The target is a phage tail protein from Aeromonas caviae, and the sequence shown may be just one domain of it.

Target sequence: MNTLALYFSATTGGFYDHRIHQTIPDDAKLLSDDEYHKKLSELSIGSMNNAYTGEIEYLLINAIAEADHQIFIIKPAVDGGYAKPDHIKMLADWQRYRYELVLMQESPGWPESPQWPQQPEAII

The binding site is mostly helical, running from target Y36 to E66 and offering greasy and aromatic side chains such as L40, M48, Y52, Y58 and L59 among polar ones. It also takes in a target loop bearing P114, W116 and Q119. The binder is a helical minibinder of 84 residues.

Starting binder sequence: SEEEEKREFAENVREKAKEFLEENYGDRLSEEDMEFLAERAKERAERLFESGIPESLRKQFQDEALEALLNAMVKIFEKLGFLR

Predicted starting complex, target first:
Amino acid sequence: MNTLALYFSATTGGFYDHRIHQTIPDDAKLLSDDEYHKKLSELSIGSMNNAYTGEIEYLLINAIAEADHQIFIIKPAVDGGYAKPDHIKMLADWQRYRYELVLMQESPGWPESPQWPQQPEAII
Amino acid sequence: SEEEEKREFAENVREKAKEFLEENYGDRLSEEDMEFLAERAKERAERLFESGIPESLRKQFQDEALEALLNAMVKIFEKLGFLR
Repeated sequence: MNTLALYFSATTGGFYDHRIHQTIPDDAKLLSDDEYHKKLSELSIGSMNNAYTGEIEYLLINAIAEADHQIFIIKPAVDGGYAKPDHIKMLADWQRYRYELVLMQESPGWPESPQWPQQPEAII
Repeated sequence: SEEEEKREFAENVREKAKEFLEENYGDRLSEEDMEFLAERAKERAERLFESGIPESLRKQFQDEALEALLNAMVKIFEKLGFLR
């Protein structure tokens, strides 16, 4: 909602509010709520993409760390030949999941709409 | 239901975003601008949910990543002259 009666000038590319700005360009037009949000989004899209990338990279690092933890727990038993049959599959699922996580940056929609692989069942 | 879980997650994110903005930027942002930014955070939460993000990472977003996202959004507002 735009209760400040914001104006937009195509000449300057800027937003104006009489309570903040002493003078407003002659070509400035009062924005409706929809126009305000649209213009704000257009002007900020690059900065928003940077913020989304940082957010998702943080979450991705944590997801990979969890996969590493599960593999660390399961793999010695599988390699040693004493793992339960279900755990052999569980190890393979976590290894595949980790690989898919590493490749997420190449998936469609990155970083605004990432496509998360399905997380396997955790042993702990 | 899954749709219910999405709504609850997204609304919780919006509420936490609003609390963070009020506490840290209440003297520089209008109520309307805080609502606008909180709604953007809610929309991001909805997209993350739809992307298949694991439940544990939803909580990490809410508890750990959201504040950094909001600070970045406020920086955009600062660049555009909306802070007082």

Every structure and outcome described here comes from computation, and no affinity has been measured. Each trial makes a replacement in the running best, which at first is the starting design.

Trial 1 makes the replacement P54E in a binder loop, where the proline rests against target W116 and Q119. Introducing P54E into the binder greatly decreases its predicted affinity for the target. The variant cannot be placed reliably, so its contacts are unknown. A flexible, charged glutamate is probably a poor substitute for a rigid ring beside a tryptophan.

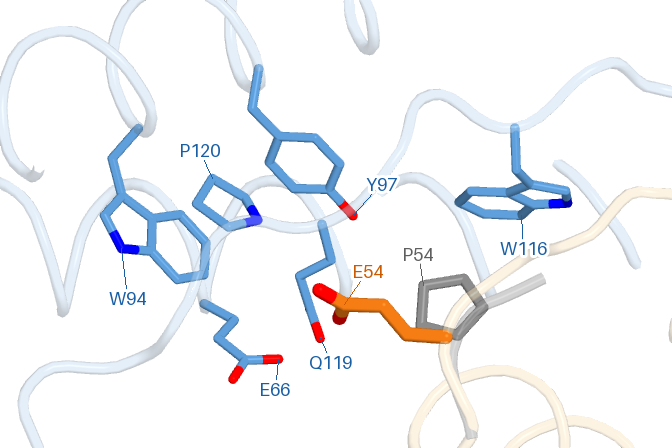
P54E is overlaid on the earlier pose near target Y97, W116 and Q119, with the old side chain gray, the new one orange and target residues blue. Each close-up shows one of several predicted models, with close polar atoms joined by dashes; only those that persist from model to model count as bonds in the text.

Trial 2 tries P54I at the same contact with target W116 and Q119. The P54I variant loses a great deal of predicted affinity. Again no dependable arrangement emerges. Since isoleucine is nonpolar, greasiness alone seems insufficient here, and proline's shape or its restraint on the backbone may be what matters.

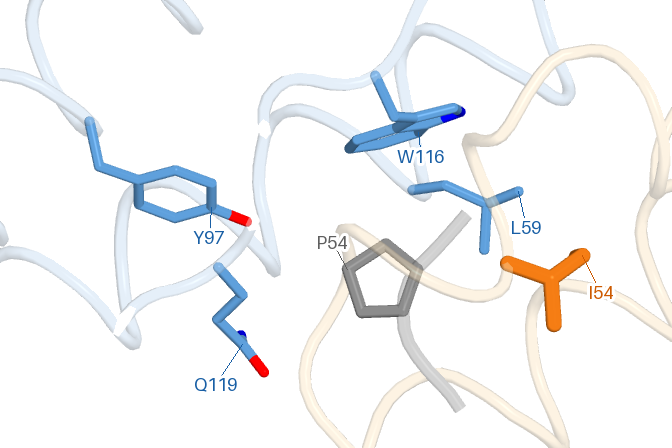
P54I is overlaid on the earlier pose with target L59, Y97, W116 and Q119.

Trial 3 moves to the binder's third helix with L69H. The leucine lies against target A51 and Y52. The variant's computed affinity, set against the running best, comes out behind. Its position on the target is uncertain, but a polar histidine ring plausibly suits this hydrophobic patch less well.

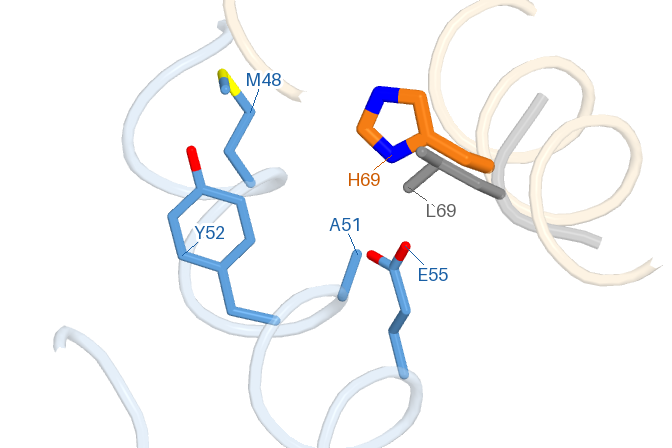
L69H is shown with target M48, A51, Y52 and E55.

Trial 4 tests I53Q in the binder loop, where isoleucine touches target W116. The variant's modelled binding underperforms the running best by a wide margin. No trustworthy contacts can be read. Glutamine's amide prefers water or hydrogen-bond partners, so it likely makes a poorer cover for the tryptophan.

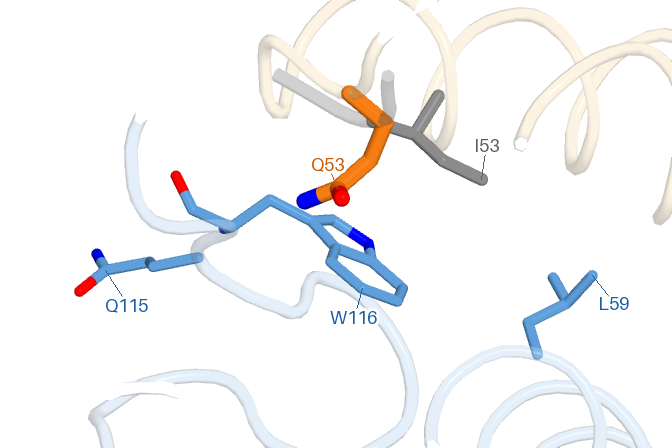
I53Q is overlaid on the earlier pose with target L59, Q115 and W116.

Trial 5 makes P54R, replacing the proline that meets target W116 and Q119. Introducing P54R sharply decreases predicted affinity, and the complex is left poorly defined. Acidic, nonpolar and basic substitutes all fare alike, which points to the loss of proline itself as the cause.

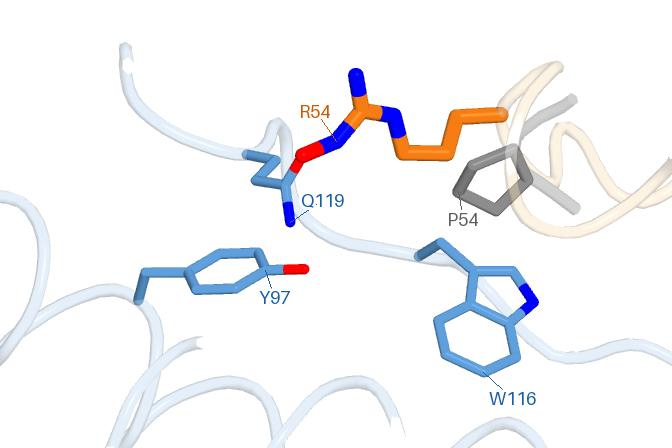
P54R is shown with target Y97, W116 and Q119.

Trial 6 makes F82W near the binder's C terminus, where phenylalanine contacts target L6, Y36 and L40. The variant roughly keeps its predicted affinity and is not carried forward. Tryptophan retains only the L40 contact, while binder R84 no longer sits near the like-charged target R19. These changes may offset each other, or the position may simply tolerate either aromatic ring.

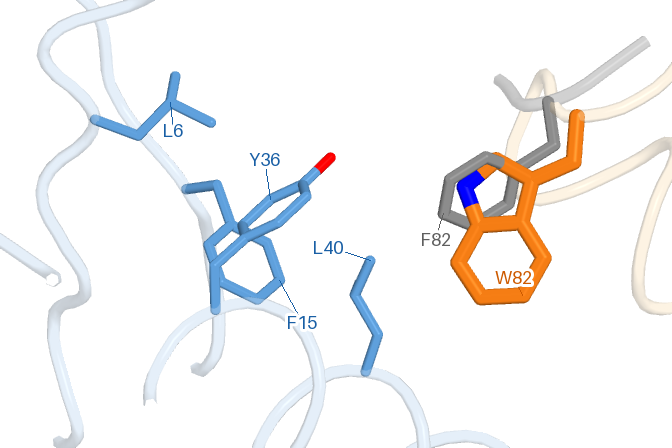
F82W is shown with target L6, F15, Y36 and L40.

Trial 7 reverses a charge in the third helix with E64K. The glutamate leans on target Y58 and hydrogen-bonds to it. The variant's computed affinity comes out about even, so the running best stays. Lysine still touches Y58 but loses the hydrogen bond. Binder A65 and L69 gain contacts with target Y58 and E55 respectively, and binder R84 parts from target R19, which may compensate.

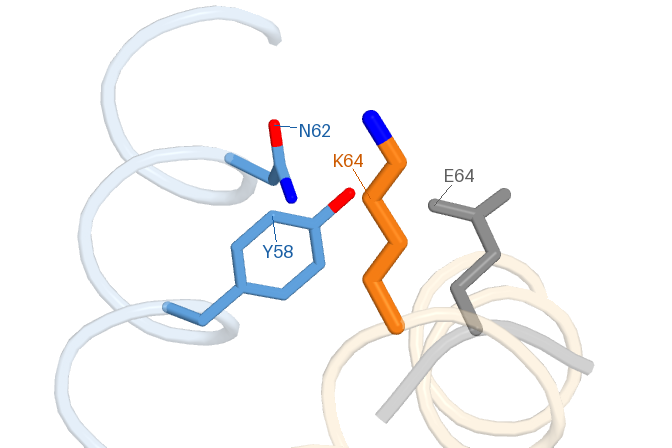
E64K is shown with target Y58 and N62.

Trial 8 tries E64N at that same partner of target Y58. The variant's modelled binding parallels the running best, and the replacement is not kept. Asparagine preserves both the contact and the hydrogen bond, and binder A72 settles against target A51. With negative, positive and neutral residues performing similarly, charge appears unimportant at position 64.

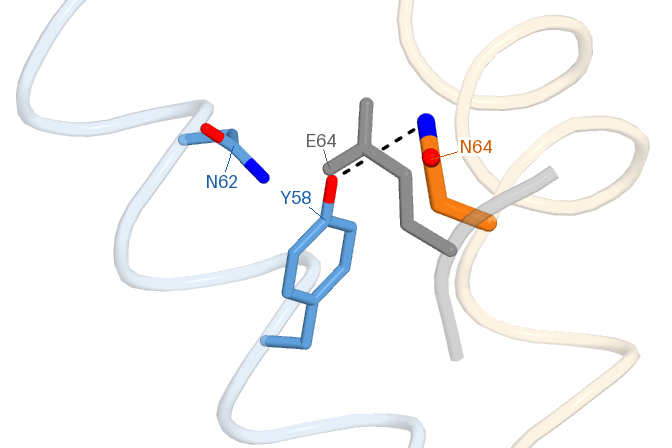
E64N is shown with target Y58 and N62.

Trial 9 makes F61W in the third helix, where phenylalanine presses against target E55 and L59. Introducing F61W decreases the binder's predicted affinity. The variant has no reliable placement, so the reason is a guess: the larger ring may not fit the space that phenylalanine fills.

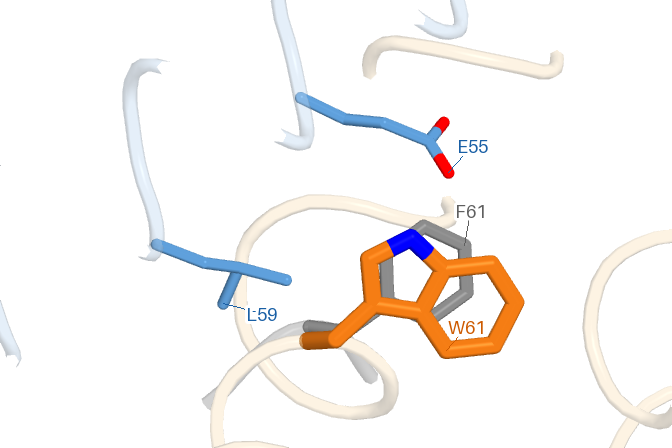
F61W is shown with target E55 and L59.

Trial 10 turns to the binder's second helix with F36K. The phenylalanine sits against target L40. The F36K variant loses predicted affinity. How it would dock is unclear, but trading an aromatic ring for a charged chain probably weakens the hydrophobic contact with that leucine.

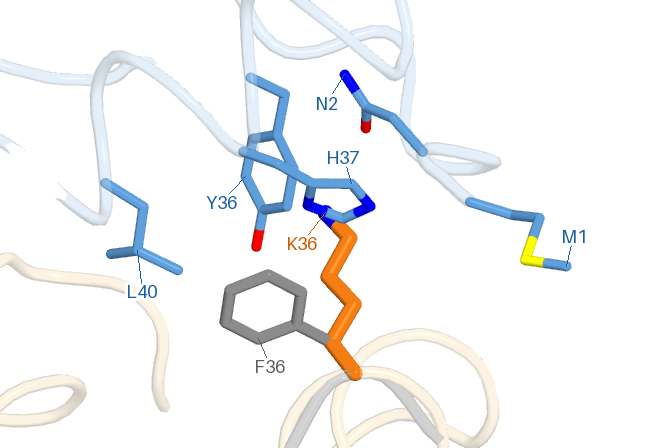
F36K is overlaid on the earlier pose near target Y36, H37 and L40.

Trial 11 tests A72V in the third helix, where alanine only grazes target A51. The variant's computed affinity, set against the running best, comes out about level, and alanine stays. Valine makes fuller contact with A51, but the added surface is apparently too small to matter.

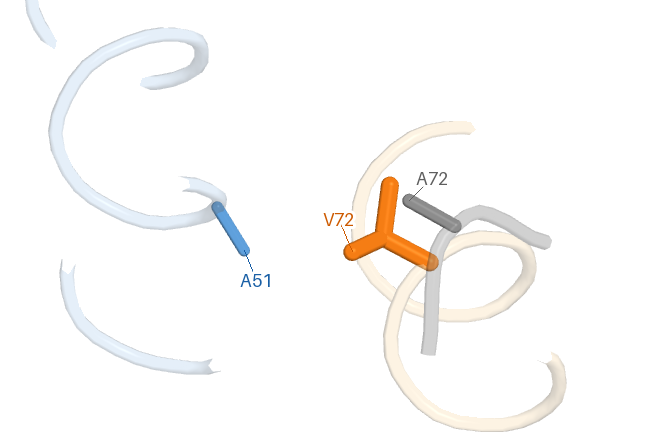
A72V is shown with target A51.

Trial 12 makes L57N early in the third helix, where leucine lies against target W116. The variant's modelled binding underperforms the running best. Its contacts cannot be assigned with confidence. Asparagine is close to leucine in size but polar, suggesting again that this tryptophan favors nonpolar neighbors.

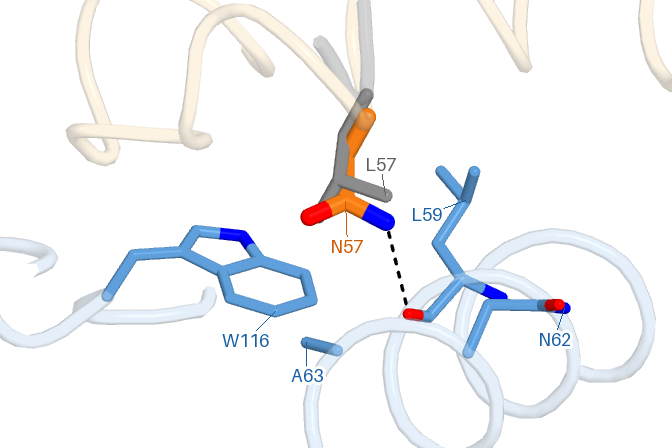
L57N is shown with target L59, N62, A63 and W116.

Trial 13 tries I53K on the loop isoleucine that touches target W116. Introducing I53K greatly decreases predicted affinity, and no convincing complex results. Both lysine and glutamine put a polar tip where a branched hydrocarbon was, so lost hydrophobic packing is a likely shared explanation.

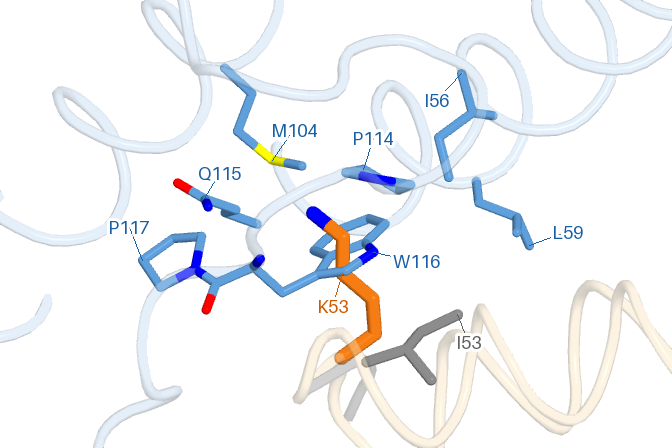
I53K is overlaid on the earlier pose near target I56, L59, P114 and W116.

Trial 14 makes Q60M in the third helix, where glutamine touches target N62 and hydrogen-bonds to it. The Q60M variant gains predicted affinity and becomes the running best. Methionine gives up the hydrogen bond but reaches target Y58 and L59 as well as N62, and binder A72 closes on target A51. Covering this nonpolar surface with a flexible, greasy chain is probably worth more than a hydrogen bond that water could also supply.

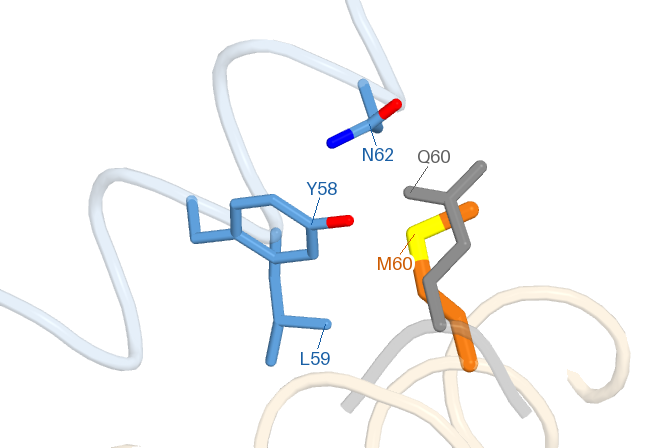
Q60M is shown with target Y58, L59 and N62.

Trial 15 applies L69H to the design carrying Q60M, in which the leucine still meets target A51 and Y52. The variant's computed affinity comes out behind the running best. As before, its placement is unresolved. Seeing this in both backgrounds strengthens the inference that the patch prefers leucine's nonpolar shape.

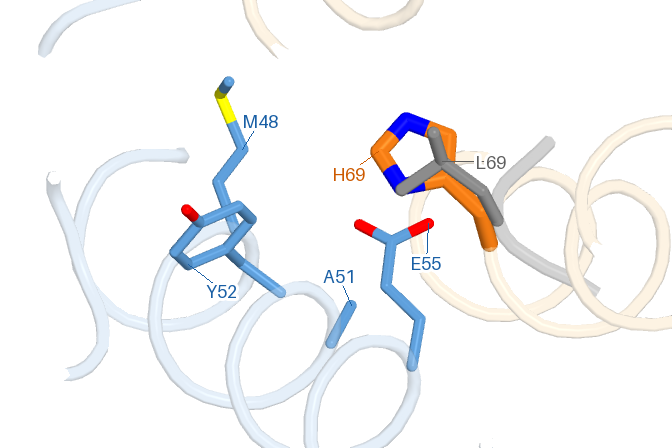
L69H is shown beside target M48, A51, Y52 and E55.

Trial 16 makes E32S in the second helix. In the running best, this glutamate touches and hydrogen-bonds to target H37 and lies near target D33, which shares its negative charge. The variant's modelled binding outperforms the running best, and E32S is carried forward with Q60M. Serine hydrogen-bonds to target D33, while the binder's own D33 picks up a hydrogen bond to target H37. Elsewhere, binder L80 shifts from target F15 to L43, and binder A72 loses its contact with target A51. The likeliest benefit is that a small hydrogen-bond donor takes the place of a repulsive charge.

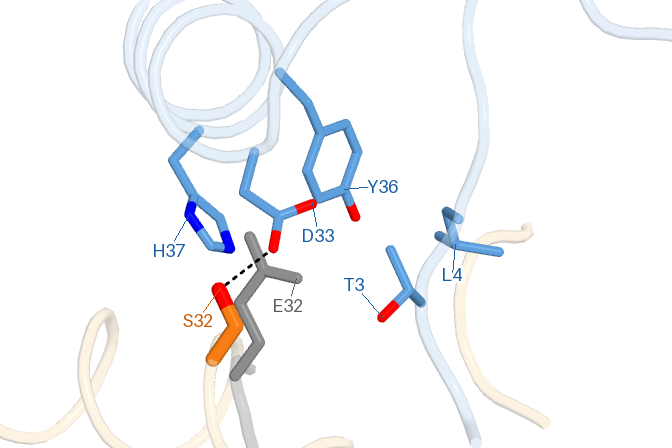
E32S is shown with target D33, Y36 and H37.

Trial 17 makes R40N, also in the second helix, where arginine hydrogen-bonds to target S41 and Y52. Introducing R40N increases predicted affinity, and the replacement is kept. The asparagine has no lasting contact with the target, but other binder residues adjust: F36 meets target L40, A65 meets target E55, and R44 hydrogen-bonds to target N49. Binder R44 also loses its contact and salt bridge with target E55, and binder D33 loses its bond to target H37. These exchanges do not clearly explain the gain, though removing a long side chain may let the helices seat better.

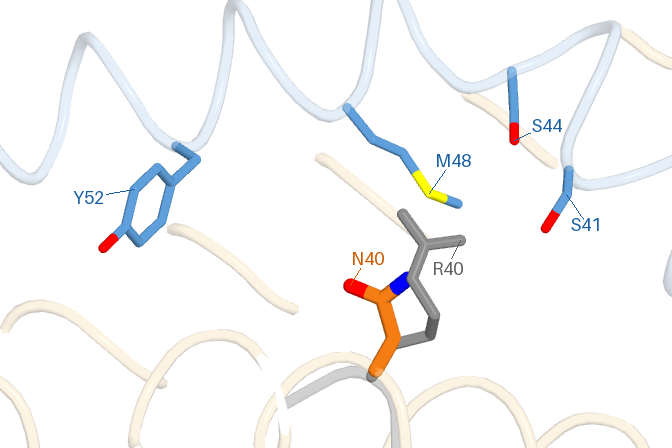
R40N is shown with target S41, S44, M48 and Y52.

The overall best design combines Q60M, E32S and R40N. Its predicted binding is far better than that of the starting design, and its interface is modelled with confidence.

Final binder sequence: SEEEEKREFAENVREKAKEFLEENYGDRLSESDMEFLAENAKERAERLFESGIPESLRKMFQDEALEALLNAMVKIFEKLGFLR

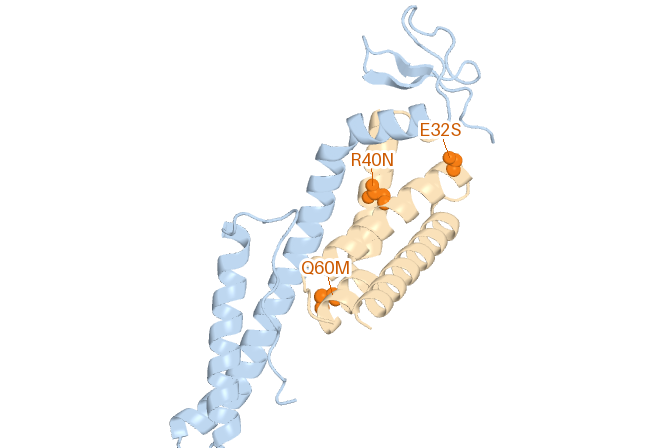
The whole final complex is shown with the target pale blue, the binder pale orange and the side chains that differ from the start as orange spheres.

The predictions favor, above all, a nonpolar cluster around target W116, made by binder I53, P54 and L57. Every replacement tried at 53 or 54 is very costly, so isoleucine and proline are the residues to keep, and leucine beats a polar substitute at 57. Binder S51 adds a backbone hydrogen bond to the same tryptophan, although no trial tests it.

Along the target's helical surface, the predictions favor hydrophobic side chains of suitable size: binder F36 against target L40, binder M60 across target Y58 and L59, binder F61 against target L59, and binder L69 against target A51 and Y52. Binder M73, I76, F77 and L80 extend this surface but are untested. In the second helix, the preferred residues are a small neutral serine at 32, next to target D33, and asparagine over arginine at 40. Binder positions 64, 72 and 82 accept the replacements tried without clear gain. What the predictions discourage is polar or charged residues at the hydrophobic contacts, a bulkier ring at 61, a negative charge at 32, and any loss of the loop proline.